User: An isoleucine on a helix of the GlcG protein lies right under my starting minibinder. How do the chains meet around it?

Target: MEPPLMFSKPSRLFIVVAAFFTAHAAAQSPASAPIPEQLPYDIPYGAPITLAQARTAITAAEAEARRRNWKYAIVVVDSGGNLVSCDKMDGTQLASTEIAEAKARASVRFRRQTKDMQNAINNGATGNLSIPGILAGEGGIPIVVGGQLIGAIGTSGGAGVQDSVIAAAGAAAIR

Starting binder: MSEILKLYQEALDNSDDLDDLKDAYDDAQLSLIKMAKEIAEKHGDDPDAYGSNEPLQALLSITSRIDAKMQAILEAEQ

Here is the predicted structure of the unmutated complex.
Amino acid sequence: MEPPLMFSKPSRLFIVVAAFFTAHAAAQSPASAPIPEQLPYDIPYGAPITLAQARTAITAAEAEARRRNWKYAIVVVDSGGNLVSCDKMDGTQLASTEIAEAKARASVRFRRQTKDMQNAINNGATGNLSIPGILAGEGGIPIVVGGQLIGAIGTSGGAGVQDSVIAAAGAAAIR
Amino acid sequence: MSEILKLYQEALDNSDDLDDLKDAYDDAQLSLIKMAKEIAEKHGDDPDAYGSNEPLQALLSITSRIDAKMQAILEAEQ
């Protein structure tokens, strides 16, 4: 007897779809569009965000959440996708920590906001869900300092637009 | 799977309470992550397995609709 699909055992598909989606994004103009001169999302990875920087970002995100009377899970990962720091504000929904971590990792791995992933998937690029680590929910934002991607922040606790507000407050604290 | 979608649909249809909708939204996001992972593990690198998967498409749709309803409620409260 097989368990339900949501709890079923896994099989593997991790790589193929990124090339399709990059090419299709470049070719979305009504006429045959020229091949872009620049690769999209071409921010170089930098040294990993430090713990002190991660704490600064989380403190700023928490301050914004407290100002709005919102409760949040806030996660920072480094440029390698490794967890650096995580705060779960008291009373935050239990699922939010896992979702926030997934958002942060997706954002650093794909060098873009998870909002961009959500928009692509909702506009028909559903094969992107086959890409390991992709996430279709806003609230993940890369942390870029000196033109280099040093990590990402991920947040969860409210509606998608609320999540992005909190993530943006945290990311903005790191220059 | 069908029962989980029904629960999310019931939250969407029957609640204007932001806390209820946030619970359903978070649970739906976790379900989406798990389902996409299971499809990847079962079907390998076949991109068509996602676009043609009716439960996944329904879950994507209802997750987006819960998020949109929360945003509409928040905008009405301004």
């Amino acid at each position: 007897m097989e368990p339900p699909l949501m709890f079923s055992k896994p099989s593997r598909l991790f790589i193929v779809v990124a090339a399709f989606f990059t090419a299709h994004a470049a070719a979305q103009s009504p006429a045959s569009a020229p091949i872009p001169e620049q690769l999209p999302y071409d921010i170089p990875y930098g040294a990993p965000i430090t713990l002190a920087q991660a704490r600064t970002a989380i403190t700023a995100a928490e301050a914004e959440a407290r100002r709005r009377n919102w409760k949040y899970a806030i996660v920072v990962v480094d440029s390698g996708g490794n967890l650096v720091s995580c705060d779960k504000m008291d009373g935050t929904q239990l699922a939010s920590t896992e979702i926030a971590e997934a958002k942060a990792r997706a954002s650093v791995r794909f060098r873009r906001q998870t909002k961009d992933m959500q928009n692509a998937i909702n506009n028909g690029a559903t094969g992107n869900l086959s890409i390991p680590g992709i996430l279709a929910g806003e609230g993940g934002i890369p942390i870029v300092v000196g033109g280099q991607l040093i990590g990402a922040i991920g947040t969860s606790g409210g509606a998608g637009v609320q999540d992005s507000v909190i993530a943006a407050a945290g990311a903005a604290a790191i220059r | 799977m069908s029962e989980i979608l029904k629960l999310y649909q019931e939250a969407l249809d029957n609640s204007d309470d932001l806390d209820d909708l946030k619970d359903a939204y978070d649970d739906a996001q976790l379900s989406l992550i798990k389902m996409a992972k299971e499809i990847a593990e079962k079907h390998g690198d076949d991109p068509d397995a996602y676009g043609s998967n009716e439960p996944l498409q329904a879950l994507l749709s209802i997750t987006s609709r819960i998020d949109a309803k929360m945003q509409a409620i928040l905008e009405a409260e301004q």

Reply: That is target I99, which binder helix 2 covers along with nearby Q93 and A95. Helix 3 reaches target L129 and S130, while helix 4 runs past target I121 to A159 through Q162. All structures and binding outcomes here come from a computer model, with nothing measured.

User: What does D45→Y + Q57→M do to the binder?

Reply: This variant ranks better and becomes the parent sequence, the base for further replacements. The pose shifts. Loop residue Y45 rests against target P132, where aspartate had no steady partner, and M57 settles onto target T126, which glutamine only grazed. Binder K22 also gains a hydrogen bond to the target's G157 backbone. Added nonpolar contact plausibly helps, though neither replacement is tested alone.

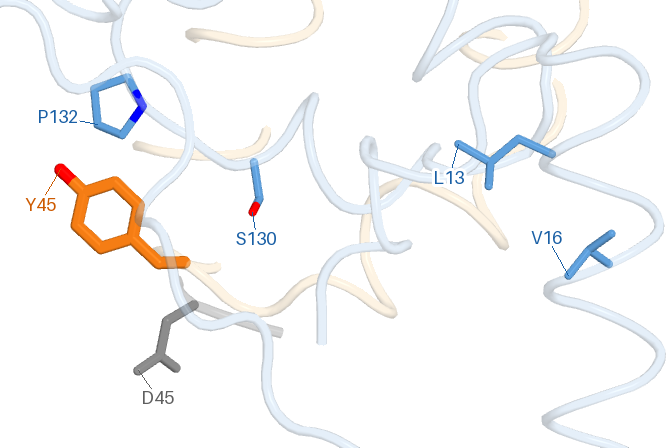
D45→Y near target S130 and P132, with the old side chain gray, the new one orange and target residues blue. Dashes in these pictures mark polar contacts in a single prediction; the text counts only contacts that most of the models share.

User: And L60→M + D67→A?

Reply: It ranks far worse, so the parent sequence stays. Binder L60 normally touches target I121, and D67 hydrogen-bonds to the target's G160 backbone. Alanine cannot make that bond, but the model places this variant too uncertainly to show the cause.

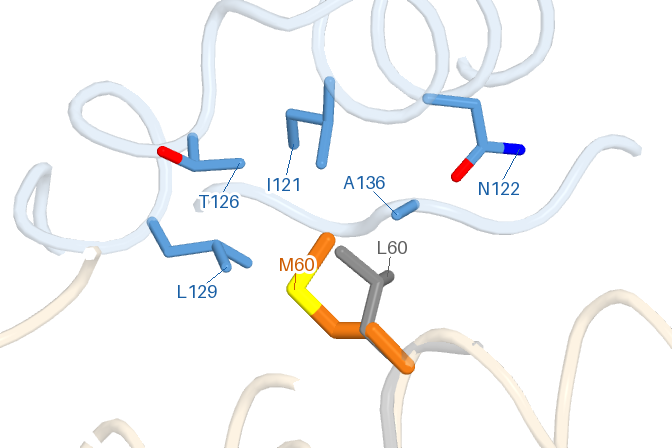
L60→M, overlaid on the earlier pose, near target I121, N122 and L129.

User: What about D23→Q + L60→F?

Reply: The ranking hardly moves, and neither is kept. In a shifted pose, F60 reaches beyond target I121 to N122, L129 and A136. However, Q23 loses aspartate's hydrogen bond to target Q93, and binder D26, Y45 and Y50 let go of target S96, P132 and L129, respectively. Gains and losses may cancel.

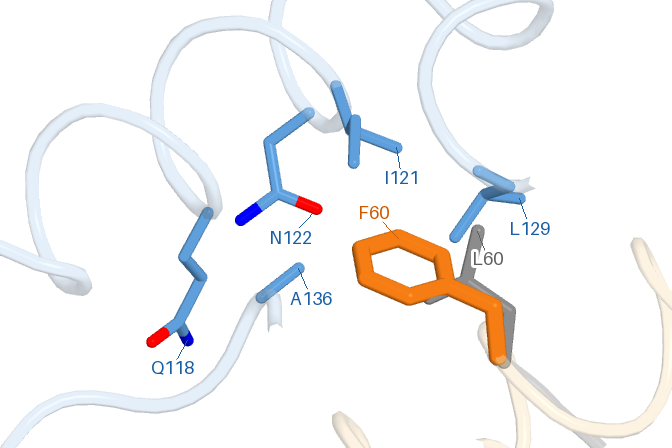
L60→F among target I121, N122, L129 and A136.

User: How does D26→N + L30→R fare?

Reply: It underperforms in silico and is dropped. In the parent sequence, D26 hydrogen-bonds to target S96, and L30 lies against target A95, E98 and I99. Charged arginine may suit that partly nonpolar patch poorly, but there is no reliable pose to check.

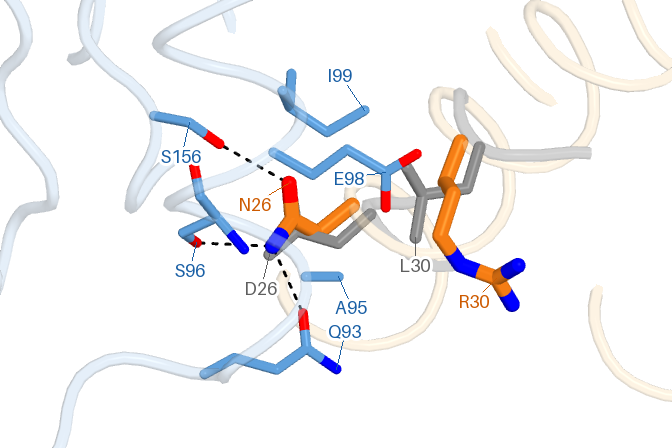
D26→N + L30→R beside target A95, S96, E98 and I99.

User: What happens with Y8→F + D26→I + D67→N?

Reply: The combination is expected to help, and it carries forward. I26 gives up the bond to target S96 but adds contact with A95 and G157. N67 keeps the bond to target G160 while removing a negative charge near target E138. Either could explain the gain; position 8 has no steady target contact before or after. Elsewhere, binder Y25 meets target A159, D27 bonds to target Q93, D23 holds Q93 only through a backbone bond, and K22 loses its hydrogen bond.

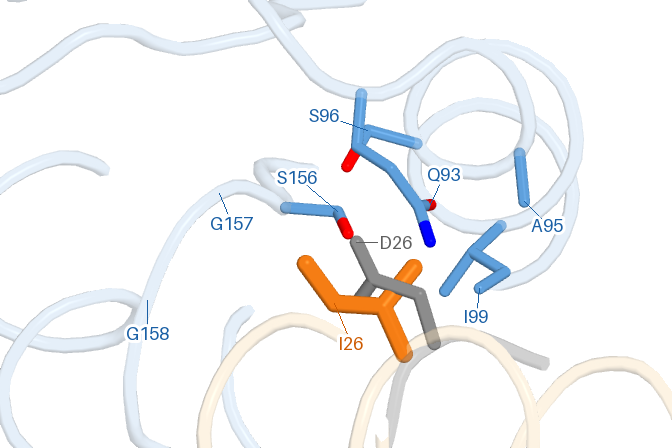
D26→I near target Q93, A95, S96 and G157.

User: And P55→D?

Reply: It outperforms the parent sequence in silico and replaces it. Neither residue steadily touches the target, and binder D23 loses its backbone bond to target Q93, so contacts do not explain this. Removing a proline may steady helix 4.

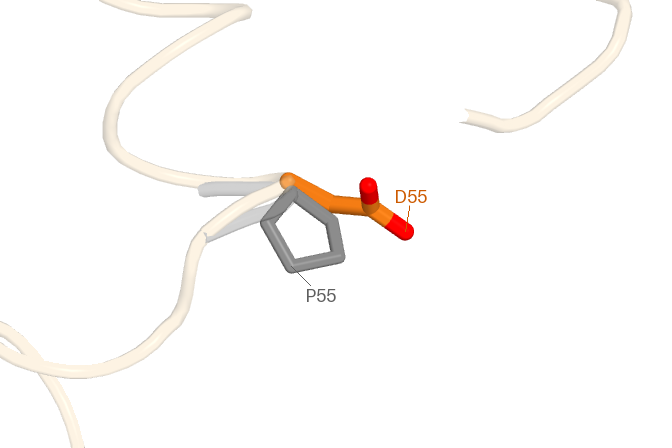
P55→D, with the old binder overlaid on the new pose and no target residue close enough to draw.

User: What does D23→S + L30→R + M70→D give?

Reply: A variant far less likely to bind, by the model, so it is discarded. No dependable pose emerges. Binder D23 only brushes target Q93, but L30 covers target A95 and I99, and M70 meets target A159. Putting charges on those nonpolar contacts may be the cost.

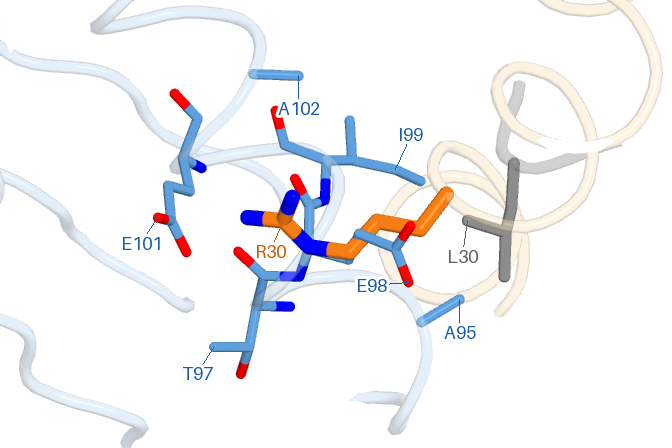
L30→R, overlaid on the earlier pose, near target A95, E98 and I99.

User: How about I26→H?

Reply: This is expected to hurt badly, and I26 stays. Histidine adds hydrogen bonds to target Q93 and the G158 backbone, yet loses isoleucine's contact with A95, while binder D27 loses its bond to target Q93. The spot seems to value a compact nonpolar fit above extra hydrogen bonds.

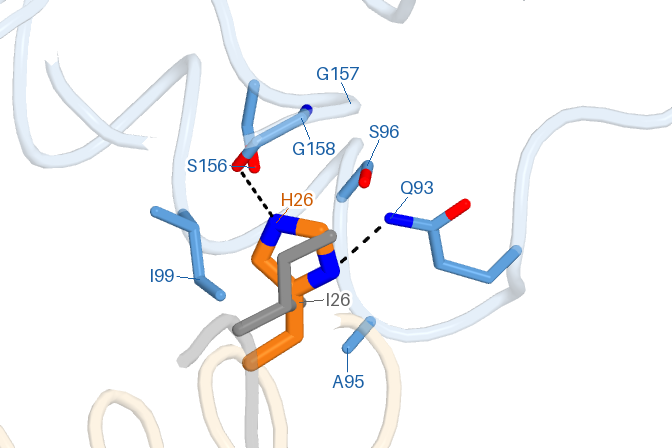
I26→H among target Q93, A95, I99 and G158.

User: What about L60→M alone?

Reply: It ranks worse, so leucine remains. Both side chains touch target I121, leaving the difference unexplained by contacts. Flexible methionine may cost more to hold in place.

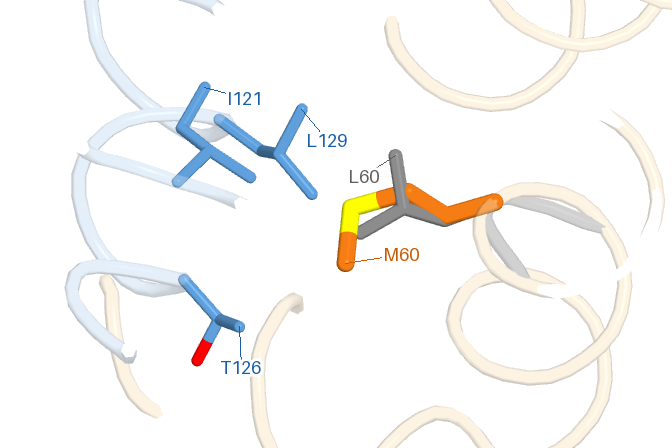
L60→M near target I121, T126 and L129, with the old binder overlaid on the new pose.

User: And Y50→F?

Reply: By the model, this variant is more likely to bind, and it becomes the parent sequence. Either ring lies against target L129 and S130. Only the hydroxyl goes, so perhaps a less polar ring sits more comfortably beside the leucine.

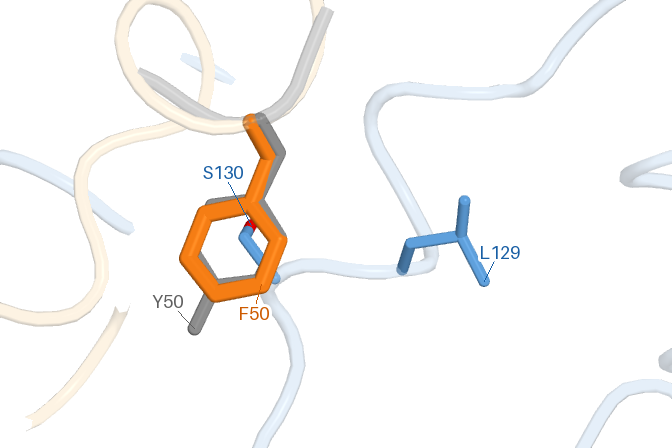
Y50→F beside target L129 and S130, with the old binder overlaid on the new pose.

User: What comes of K34→H + M35→L + G51→A?

Reply: Together they rank better, and all are kept. None of the old residues had steady target contact. Now H34 hydrogen-bonds to target E98, A51 skims target T126 and G127, and L35 still has no partner. The new bond is a plausible contributor, but its effect is not isolated.

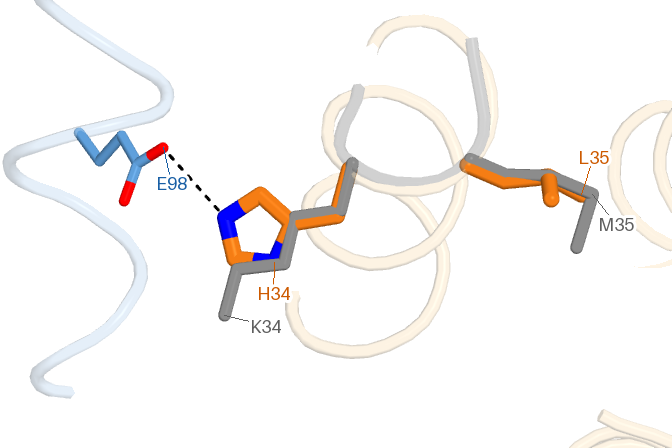
K34→H + M35→L, shown with target E98.

User: How does Y25→G do?

Reply: It underperforms by a wide margin in silico, so Y25 stays. Glycine removes the ring that covers target A159, and binder D23's regained backbone bond to target Q93 does not compensate. Glycine may also loosen helix 2.

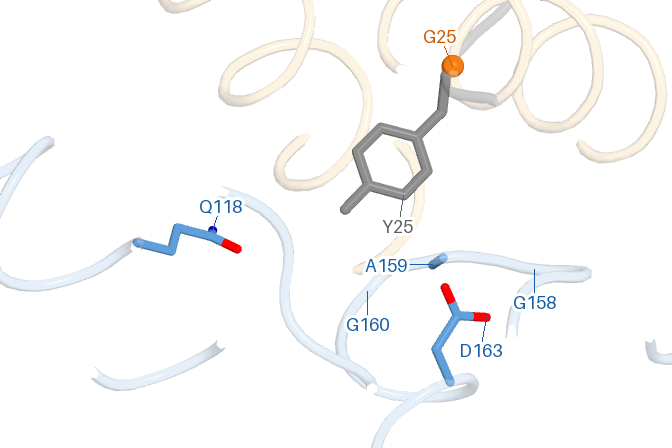
Y25→G near target G158, A159 and G160.

User: And I26→Q + D27→L + Q29→R?

Reply: That set ranks far worse and is not kept. Without a trustworthy pose, the reasons are guesses: glutamine puts a polar group by target A95, leucine cannot reproduce binder D27's bond to target Q93, and arginine brings charge to target I99.

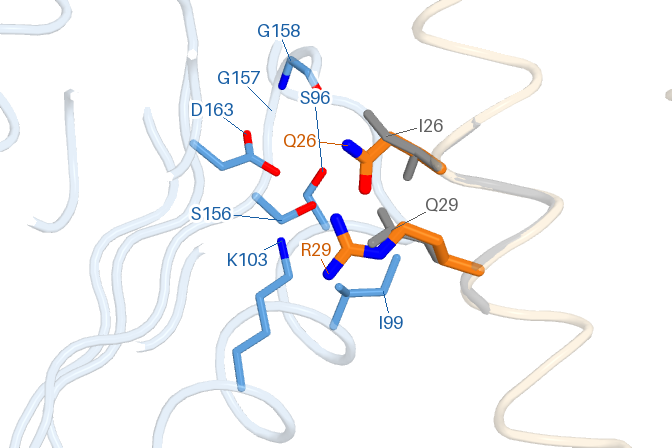
I26→Q + Q29→R, overlaid on the earlier pose, near target S96, I99, K103 and G157.

User: What about I26→M + Q29→H + L60→A?

Reply: The model makes binding much less likely, and the parent sequence stands. M26 trades target A95 for G158, while H29 keeps glutamine's contact with target I99. Small A60 loses target I121 and only grazes L129, and binder Y25 leaves target A159. Lost nonpolar contact probably matters, though the blame cannot be divided.

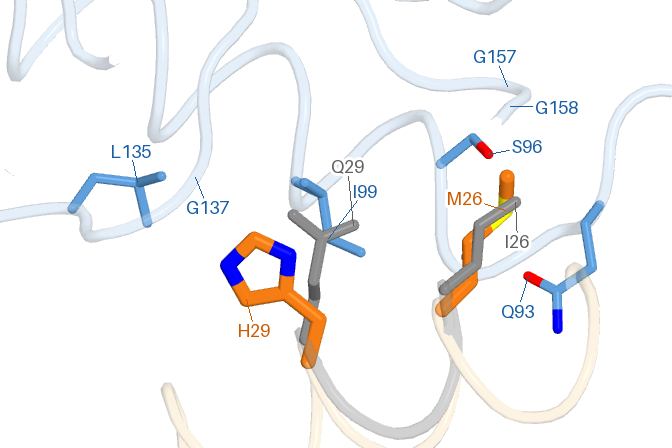
I26→M + Q29→H beside target Q93, I99, G157 and G158.

User: What does N67→I do?

Reply: It is expected to hurt greatly, so N67 remains. Isoleucine's side chain cannot bond to the target's G160 backbone and merely brushes Q118. Binder Y25 gains contact with target G160, but L74 loses target Q162. This position appears to need a hydrogen-bonding group, which also fits the earlier alanine variant.

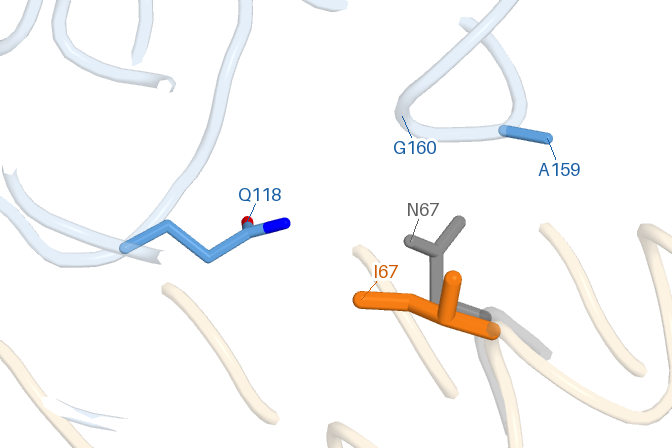
N67→I near target Q118, A159 and G160.

User: And L74→M?

Reply: It ranks about level and is not adopted. Methionine meets target Q162 as leucine does, while binder Q71 loses contact with target V161. Either nonpolar side chain seems acceptable here.

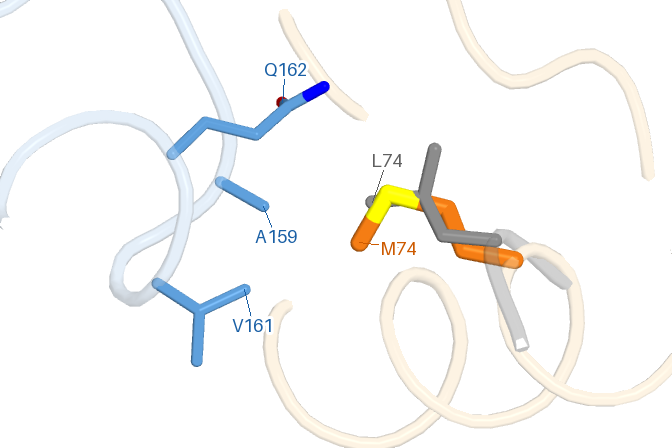
L74→M beside target A159, V161 and Q162.

User: Which design comes out best overall?

Reply: The one carrying Y8→F + D26→I + K34→H + M35→L + D45→Y + Y50→F + G51→A + P55→D + Q57→M + D67→N. It ranks far better than the start, and its predicted interface is confident.

Final binder: MSEILKLFQEALDNSDDLDDLKDAYIDAQLSLIHLAKEIAEKHGYDPDAFASNEDLMALLSITSRINAKMQAILEAEQ

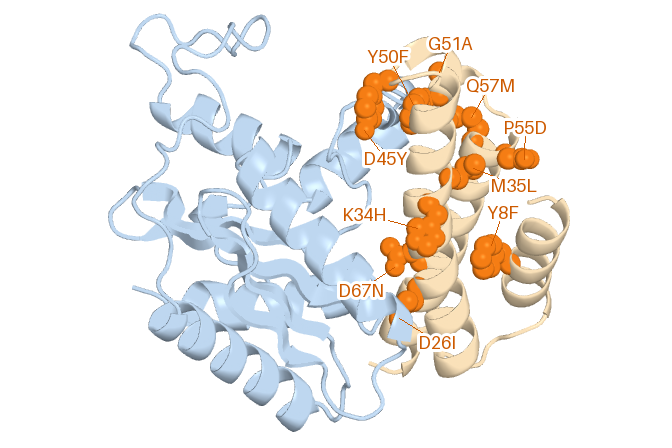
The whole final complex, with the target pale blue, the binder pale orange and side chains that differ from the start as orange spheres.

User: So what does this target want from a binder?

Reply: The predictions favor nonpolar contacts edged by well-placed hydrogen bonds. On binder helix 2, that means branched I26 and L30 over the target's A95 and I99 patch, and the Y25 ring on target A159. Alongside them, binder D27 and H34 bond to target Q93 and E98, though neither is tested alone.

Across the target's I121 to P132 stretch, they favor binder L60 on I121 and F50 on L129, with Y45 and M57 supported as a pair. Further along helix 4, they favor a small polar residue such as N67 facing the target's G160 backbone. Away from the interface, aspartate is preferred to proline at binder position 55.

They argue against glycine at binder position 25, histidine at 26, methionine at 60 and isoleucine at 67. Less certainly, since these come only in combinations, they also discourage shrinking L60 or putting charges at binder positions 29, 30 and 70.